The target is a DUF86 domain-containing protein from Lunatimonas.

Target sequence: MKKFNDRESLAAVSALLVAVQRSIQYVRENSMEDFFQNEMLREAIFYQLFVISEKIGSVDRFFLDRYDYPWYQLTSFRKLMFNEKFDIRLEAVWQMIEKDFPNLEKTLLLMKSKEFPNRVS

Starting nanobody, numbered sequentially along the chain: EVQLLESGGGLVQPGGSLRLSCAASGRTISTFAMAWFRQAPGKERELVSEIWRGLPLGYADSVKGRFTISRDNSKNTLYLQMNSLKPEDTAVYYCNAARYSGRRIRHYWGQGTLVTVSS

Computed backbone of the complex, before any changes:
């Protein structure tokens, strides 16, 4: 008997992957100085972080528990972006994408391939 | 399933420093979102700082430049270095760990440690 919603989780993992991959691309194609100086780049990156924060909640815990990653903490970006008394460190955002998101991408790709083998192509 | 114990609070003069510790037991904190909160008398609990692994994500406006969040995974411990303390920093400081538990979000709190900044 299925204990989880495979279709919703697969859609969420796929959306997470796209947002993570776009974030990585933005960091690879620009510099941290560009991020500090270019509002359009900041808005593009923060939009991807918002998407990640929204979609992680749609992945069933059954799948998340099989991979060692701080999944709930991905929701921080939405919460922090709307906290008017909290200053997000821009350099921390950039460094997280640069140094952590490649591992997140790898984890999501592995999850997609191993946990959703019955998907229709 | 994780227990949090804060320590390091006390009475300090304005301009002084304190280092708060939050020792975690029962589970490693690697899968938890870790943060410091504080609650001053008669005020709502407010987020002070949140950390992503070893990388501080940010700080409350009121403490920026004075406080530093960090953690030591080998000791399963979260820290808050508080410098240039002001009377406005007087509060009970709480360690928070949060993660998914099934379809719910579980928050684990320590009992808090009192910081009093007074001349």
């Amino acid at each position: 008997m299925k204990k989880f919603n495979d279709r919703e989780s697969l859609a969420a993992v796929s959306a997470l992957l796209v947002a993570v991959q776009r974030s990585i691309q933005y960091v690879r194609e620009n510099s941290m100085e560009d991020f500090f100086q270019n509002e359009m780049l900041r808005e593009a990156i923060f939009y991807q972080l918002f998407v990640i924060s929204e979609k992680i909640g749609s992945v069933d815990r059954f799948f998340l528990d099989r991979y060692d990653y701080p999944w709930y903490q991905l929701t921080s970006f939405r919460k922090l972006m709307f906290n008017e008394k909290f200053d997000i460190r821009l350099e921390a955002v950039w460094q997280m994408i640069e140094k952590d998101f490649p591992n997140l991408e790898k984890t999501l790709l592995l999850m997609k391939s191993k946990e959703f083998p019955n998907r229709v192509s | 399933e994780v227990q949090l114990l804060e320590s390091g609070g006390g009475l300090v003069q304005p301009g002084g420093s304190l280092r708060l510790s939050c020792a975690a037991s029962g589970r490693t904190i690697s899968t938890f979102a870790m943060a410091w909160f504080r609650q001053a008398p008669g005020k709502e609990r407010e987020l002070v700082s949140e950390i992503w692994r070893g990388l501080p994500l940010g700080y409350a406006d009121s403490v920026k430049g004075r406080f530093t969040i960090s953690r030591d995974n080998s000791k399963n411990t979260l820290y808050l270095q508080m410098n240039s303390l002001k009377p406005e920093d007087t509060a009970v400081y709480y360690c928070n760990a949060a993660r998914y538990s099934g379809r719910r979000i579980r928050h684990y709190w320590g009992q808090g440690t009192l910081v009093t900044v007074s001349s």

All structures and effects described here were computed, and none was confirmed by experiment.

The first trial was Y100W+I105F, and this variant was predicted to bind far worse than the parent, the best design so far. In the parent's CDR3, Tyr100 packed against the target's Leu64, Trp71 and Tyr72 and made a backbone hydrogen bond to Arg61, while Ile105 also rested on Tyr72. The variant could not be placed reliably on the target. Both new side chains were larger, so crowding around Tyr72 was a plausible cause, though either could have been responsible.

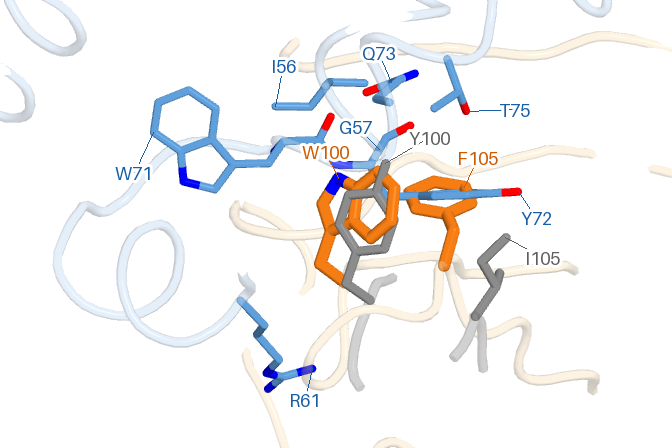
Y100W+I105F laid onto the parent's pose near target Arg61, Trp71 and Tyr72, with old side chains gray, new ones orange and target residues blue. Only one of the repeated predictions is pictured each time, with dashes for its possible hydrogen bonds; some don't hold up in repeat predictions, and the text doesn't count them.

Y100F+G102D, compared with the parent, produced much looser predicted binding, with no dependable pose. Phenylalanine kept the ring of binder Tyr100 but lacked its hydroxyl. Aspartate added charge and restricted the backbone at CDR3 Gly102, which had only grazed the target's Arg61. This trial could not separate the two effects.

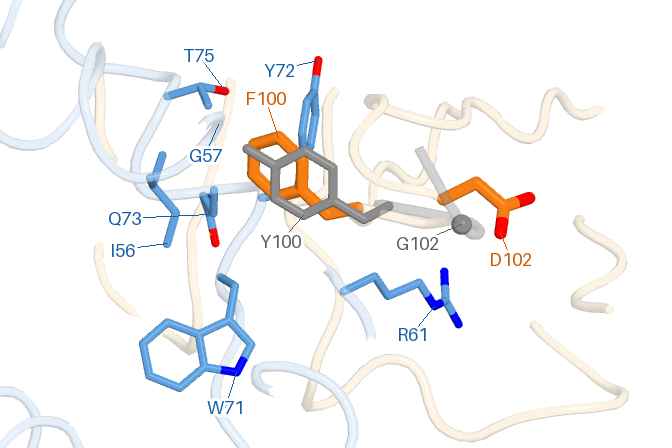
Y100F+G102D laid onto the parent's pose near target Arg61, Trp71 and Tyr72.

With L55G, the modelled interaction was severely undermined. Leu55 in CDR2 had packed against Ala92, Gln95 and Met96 on a target helix, and without it the model found no convincing complex. Glycine has no side chain to cover that surface and also loosens a loop, so lost packing and added flexibility may both have mattered.

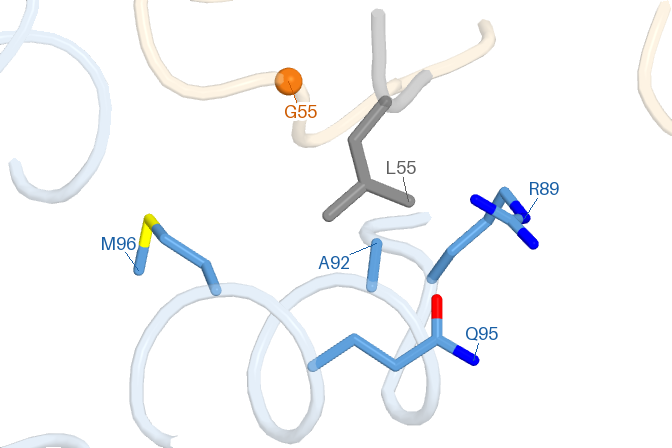
L55G laid onto the parent's pose beside target Ala92, Gln95 and Met96.

The predicted affinity of the L57I variant came out far behind the parent's, and its placement was uncertain. CDR2 Leu57 had packed on the target's Leu80 while its backbone hydrogen-bonded to that of Arg89. Isoleucine is just as hydrophobic but branches closer to the backbone, which suggested that this site depended on side-chain shape.

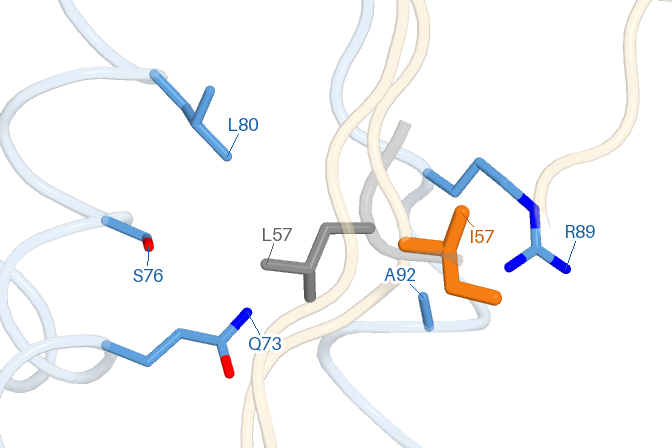
L57I laid onto the parent's pose near target Leu80 and Arg89.

The outcome of Y59K for predicted engagement of the target was a large loss. CDR2 Tyr59 had paired its backbone with the target's Asp87 and packed against Arg89, whereas the variant had no reliable pose. Lysine could in principle keep the backbone bond, so the likelier problem was replacing an aromatic ring with a positive charge beside an arginine.

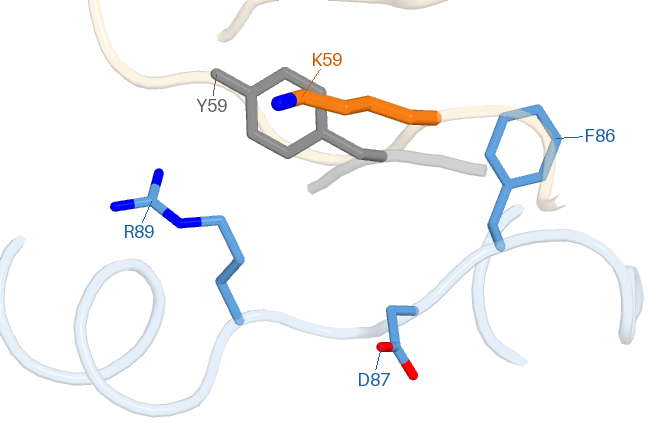
Y59K near target Phe86, Asp87 and Arg89.

For W52F+G102N, the interface was predicted to be much weaker, and the model could not settle on a complex. CDR2 Trp52 had packed on the target's Gln73, Met96 and Asp100, and phenylalanine offered a smaller ring. Asparagine replaced the flexible Gly102 near target Arg61. The pair did not reveal which mutation did the damage.

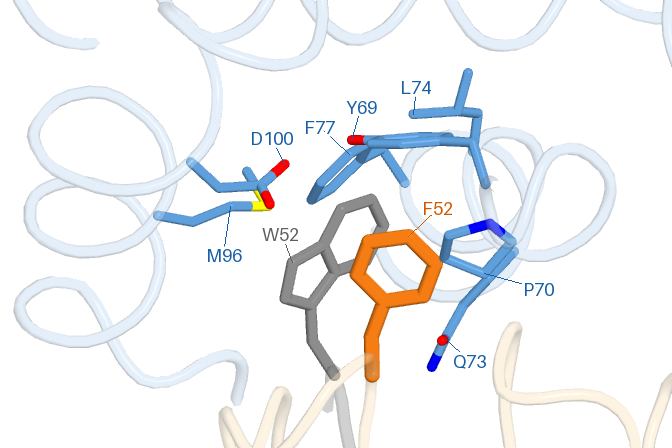
W52F laid onto the parent's pose near target Gln73, Met96 and Asp100.

Y100H+R103H produced looser predicted binding than the parent. Binder His100 still packed on the target's Trp71 and Tyr72 and hydrogen-bonded to Arg61 and the Tyr72 backbone, but it no longer reached Leu64. In the same loop, His103 merely brushed Arg61 and Asp65, where Arg103 had formed a salt bridge with target Asp60. Binder Trp52 and Pro56 gained packing on Pro70 and Arg89, respectively, but the gains apparently did not offset the losses.

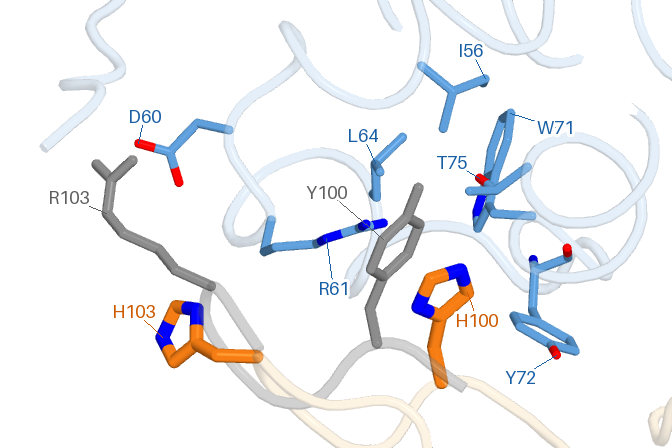
Y100H+R103H near target Asp60, Arg61, Leu64, Trp71 and Tyr72.

With R99L, the predicted interaction was badly undermined. CDR3 Arg99 had only skimmed the target's Tyr72, yet the variant bound in a different pose, with Leu99 making no consistent contact. So small a lost contact hardly explained the result, and the arginine may instead have supported the loop's shape.

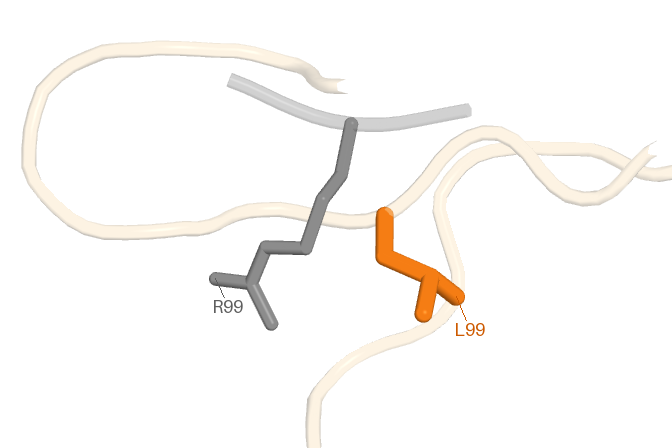
R99L with the parent laid onto the new pose, and no target residue close enough to be drawn.

The modelled affinity of I51T+R99L came out far behind the parent's, with no trustworthy pose. Threonine put a smaller, polar side chain in place of CDR2 Ile51, which had lightly touched the target's Gln73. Since R99L had been harmful alone, this showed only that I51T did not rescue it.

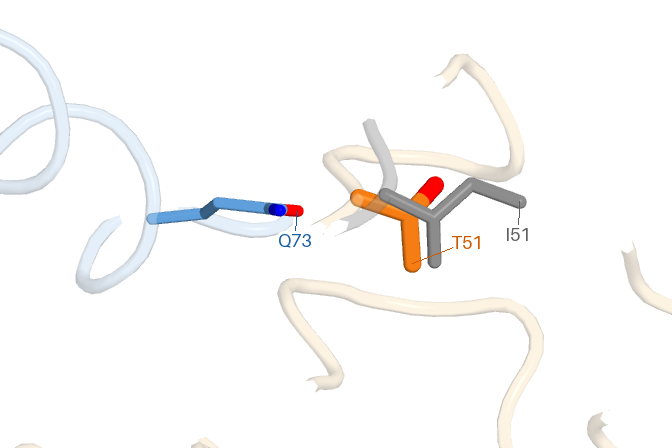
I51T laid onto the parent's pose near target Gln73.

F32R+I105V brought a large loss in predicted engagement and left the binder's position unresolved. CDR1 Phe32 had made only marginal contact with the target's Gln73, and Ile105 had packed on Tyr72. A charged arginine might have unsettled CDR1, or the shorter valine might have covered Tyr72 less well.

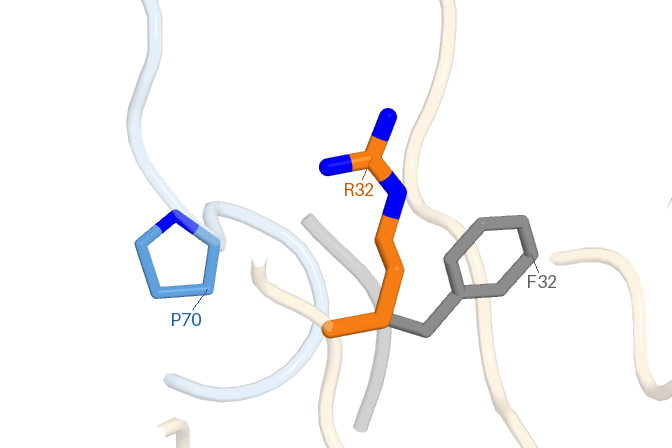
F32R laid onto the parent's pose near target Pro70.

The A98S+R99P variant was predicted to bind far worse. In CDR3, Ser98 packed on the target's Tyr72 as alanine had, and Pro99 grazed it as arginine had. The differences lay elsewhere: binder Tyr100 lost its packing on Tyr72 and picked up Tyr69 and Pro70, while Pro56 gained packing on Arg89. The mutations may have reshaped the loop and drawn Tyr100 away from a favorable seat.

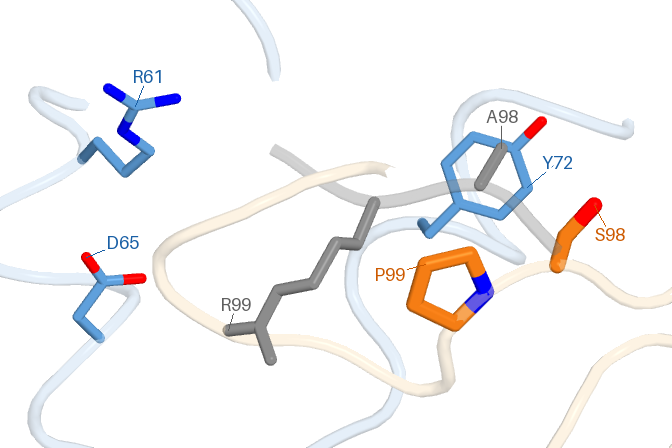
A98S+R99P near target Arg61, Asp65 and Tyr72.

F32N+Y100Q produced much looser computed binding and no credible complex. Each mutation exchanged an aromatic ring for a polar amide. Binder Tyr100 had lain against the target's Leu64, Trp71 and Tyr72, which glutamine would probably cover poorly, although a structural role for the peripheral Phe32 could not be excluded.

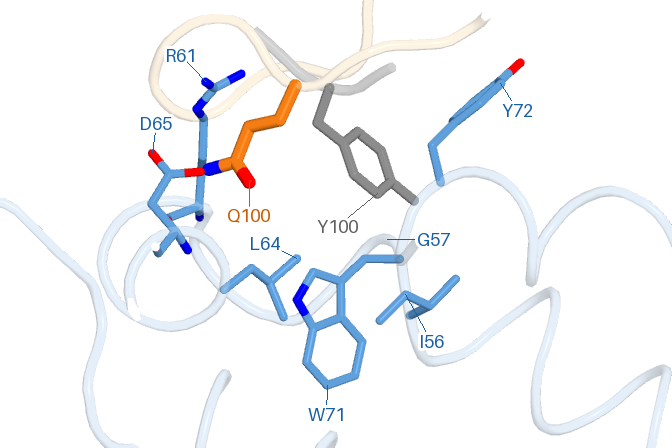
Y100Q laid onto the parent's pose near target Arg61, Leu64, Trp71 and Tyr72.

With I105P, the predicted interaction was reinforced, and this variant became the parent. Binder Pro105 packed on the target's Tyr72, just as isoleucine had, so a change of partner did not explain the gain. Proline rings often sit well against aromatic faces, and the restricted backbone may also have steadied CDR3.

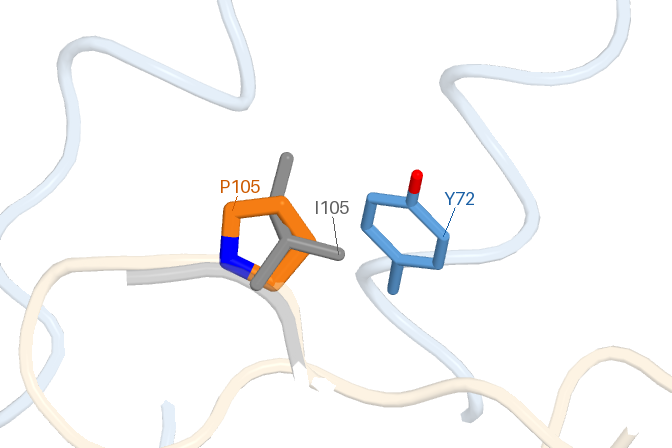
I105P beside target Tyr72.

The predicted affinity of Y100F+P105Y came out far behind that of the new parent, without a reliable pose. Binder Tyr100 had been packing on the target's Arg61, Leu64, Trp71 and Tyr72, and Pro105 on Tyr72. The pair removed the former's hydroxyl and replaced the compact proline with a bulky ring. As in the first trial, an aromatic at 105 may have been too large, but Y100F had also appeared in an earlier loss.

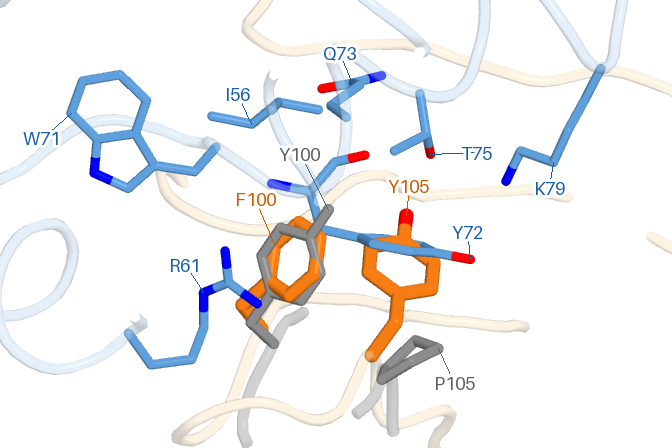
Y100F+P105Y laid onto the parent's pose near target Arg61, Trp71 and Tyr72.

The outcome of L55I+G102L was a large loss in predicted engagement. Binder Ile55 kept leucine's packing on the target's Gln95 and Met96 and added Ala92, which Leu55 no longer packed against in this parent. Binder Leu102 packed on Arg61, which glycine had scarcely reached. These added contacts did not account for the loss, though a bulky residue at 102 might have strained CDR3.

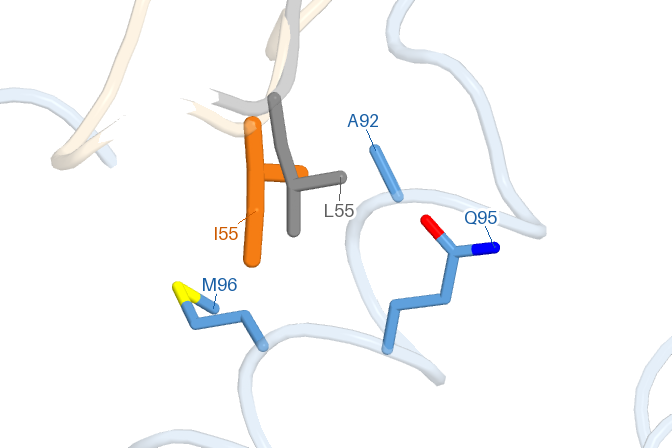
L55I beside target Ala92, Gln95 and Met96.

The W52F+R103G variant was predicted to bind better, and it became the parent. Binder Phe52 kept packing on the target's Gln73, Met96 and Asp100 but gave up Tyr69 and Leu74, which Trp52 had reached in the outgoing parent. There, Arg103 had been only brushing Asp60 and Arg61, so glycine sacrificed no salt bridge. CDR1 Thr31 newly packed on target Asp68 and Tyr69, perhaps because the trimmed binder settled differently. Neither mutation could be credited alone, but the earlier loss with W52F+G102N now seemed to reflect Asn102 or the different parent.

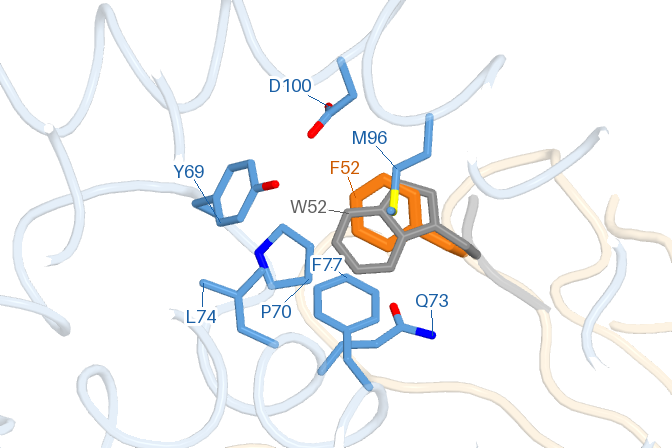
W52F near target Tyr69, Gln73, Leu74, Met96 and Asp100.

L55I alone produced roughly equivalent predicted binding and was not kept. Binder Ile55 again added the target's Ala92 to the Gln95 and Met96 contacts, and Phe52 gained packing on Pro70. Either branched hydrophobic side chain seemed to suit this patch. That pointed to G102L as the likelier cause of the L55I+G102L loss, although the parent had since changed.

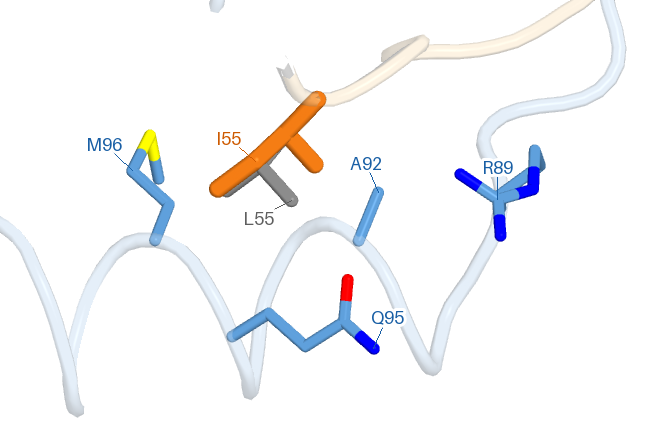
L55I near target Arg89, Ala92, Gln95 and Met96.

With L55I+G102D, the modelled interaction was essentially undisturbed, and the parent was retained. Binder Ile55 packed on the same target residues, and Asp102, like the glycine in this parent, made no lasting contact. Glycine was therefore not essential at 102 here. This cast suspicion on Y100F in the second trial, though the neighboring Gly103 may have made aspartate easier to accommodate.

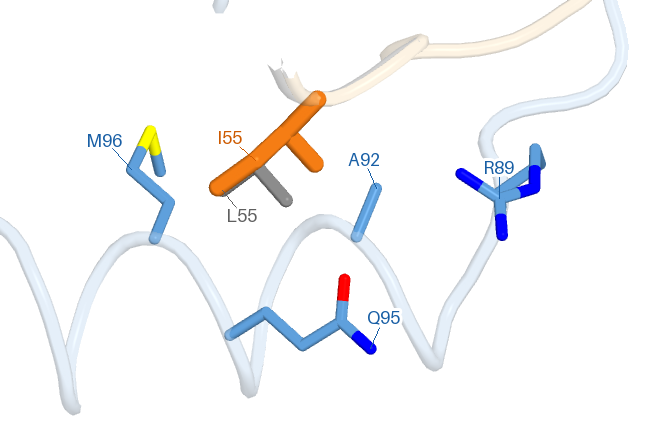
L55I, from the L55I+G102D variant, near target Ala92, Gln95 and Met96.

The predicted affinity of A33H came out far behind the parent's, and no dependable complex emerged. CDR1 Ala33 had packed against the target's Gln73, a residue also engaged by CDR2. There was probably no room for a histidine ring where a methyl group already reached the target.

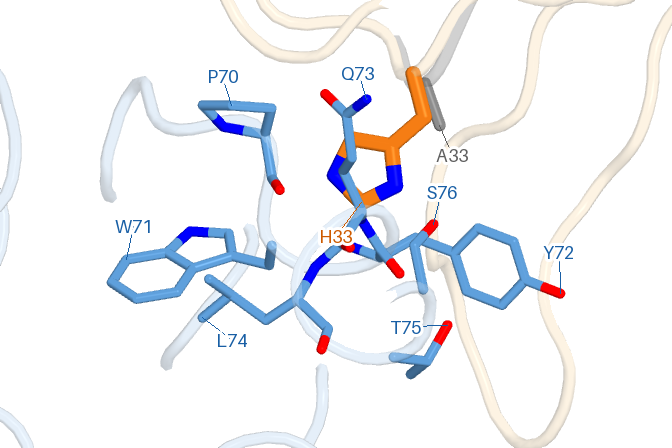
A33H laid onto the parent's pose near target Tyr72 and Gln73.

The best design carried W52F+R103G+I105P. It was predicted to bind far better than the starting nanobody, with a confidently modelled interface.

Final sequence: EVQLLESGGGLVQPGGSLRLSCAASGRTISTFAMAWFRQAPGKERELVSEIFRGLPLGYADSVKGRFTISRDNSKNTLYLQMNSLKPEDTAVYYCNAARYSGGRPRHYWGQGTLVTVSS

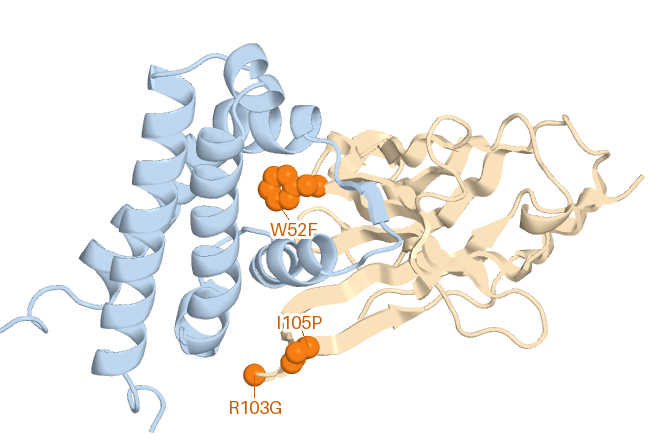
The final complex, with the target pale blue, the binder pale orange and the side chains that differ from the start as orange spheres.

The predictions favored a close fit around the target's Tyr72 and Gln73. Tyr72 was met by binder Ala98, Tyr100 and Pro105 and by a hydrogen bond from His107. Proline at 105 was the only mutation that helped on its own. Tyrosine at 100, which also covered Arg61, Leu64 and Trp71, was the safest choice, since every variant replacing it lost ground, though always alongside another mutation. Gln73 appeared to call for a small residue at binder position 33, and it hydrogen-bonded with Glu50 and the Ile51 backbone.

Along CDR2, the predictions favored an aromatic ring at 52 against target Met96 and Asp100, with phenylalanine sufficing when paired with Gly103. They also favored leucine or isoleucine at 55 against Gln95 and Met96, leucine at 57 against Leu80, and tyrosine at 59 against Arg89. The backbones of binder residues 57, 59 and 61 paired with target Arg89, Asp87 and Lys85. Binder Arg53 and Lys64 formed salt bridges with Asp100 and Asp87, and Leu47 packed on Phe86, though none of these three was varied.

The changes to avoid were bulk at binder position 33, loss of the side chain at 55, isoleucine at 57, lysine at 59 and replacement of Arg99, with large residues at 102 and 105 also suspect. Extra contacts alone did not reliably improve predicted binding, and the gains came from compact substitutions that left the main packing in place.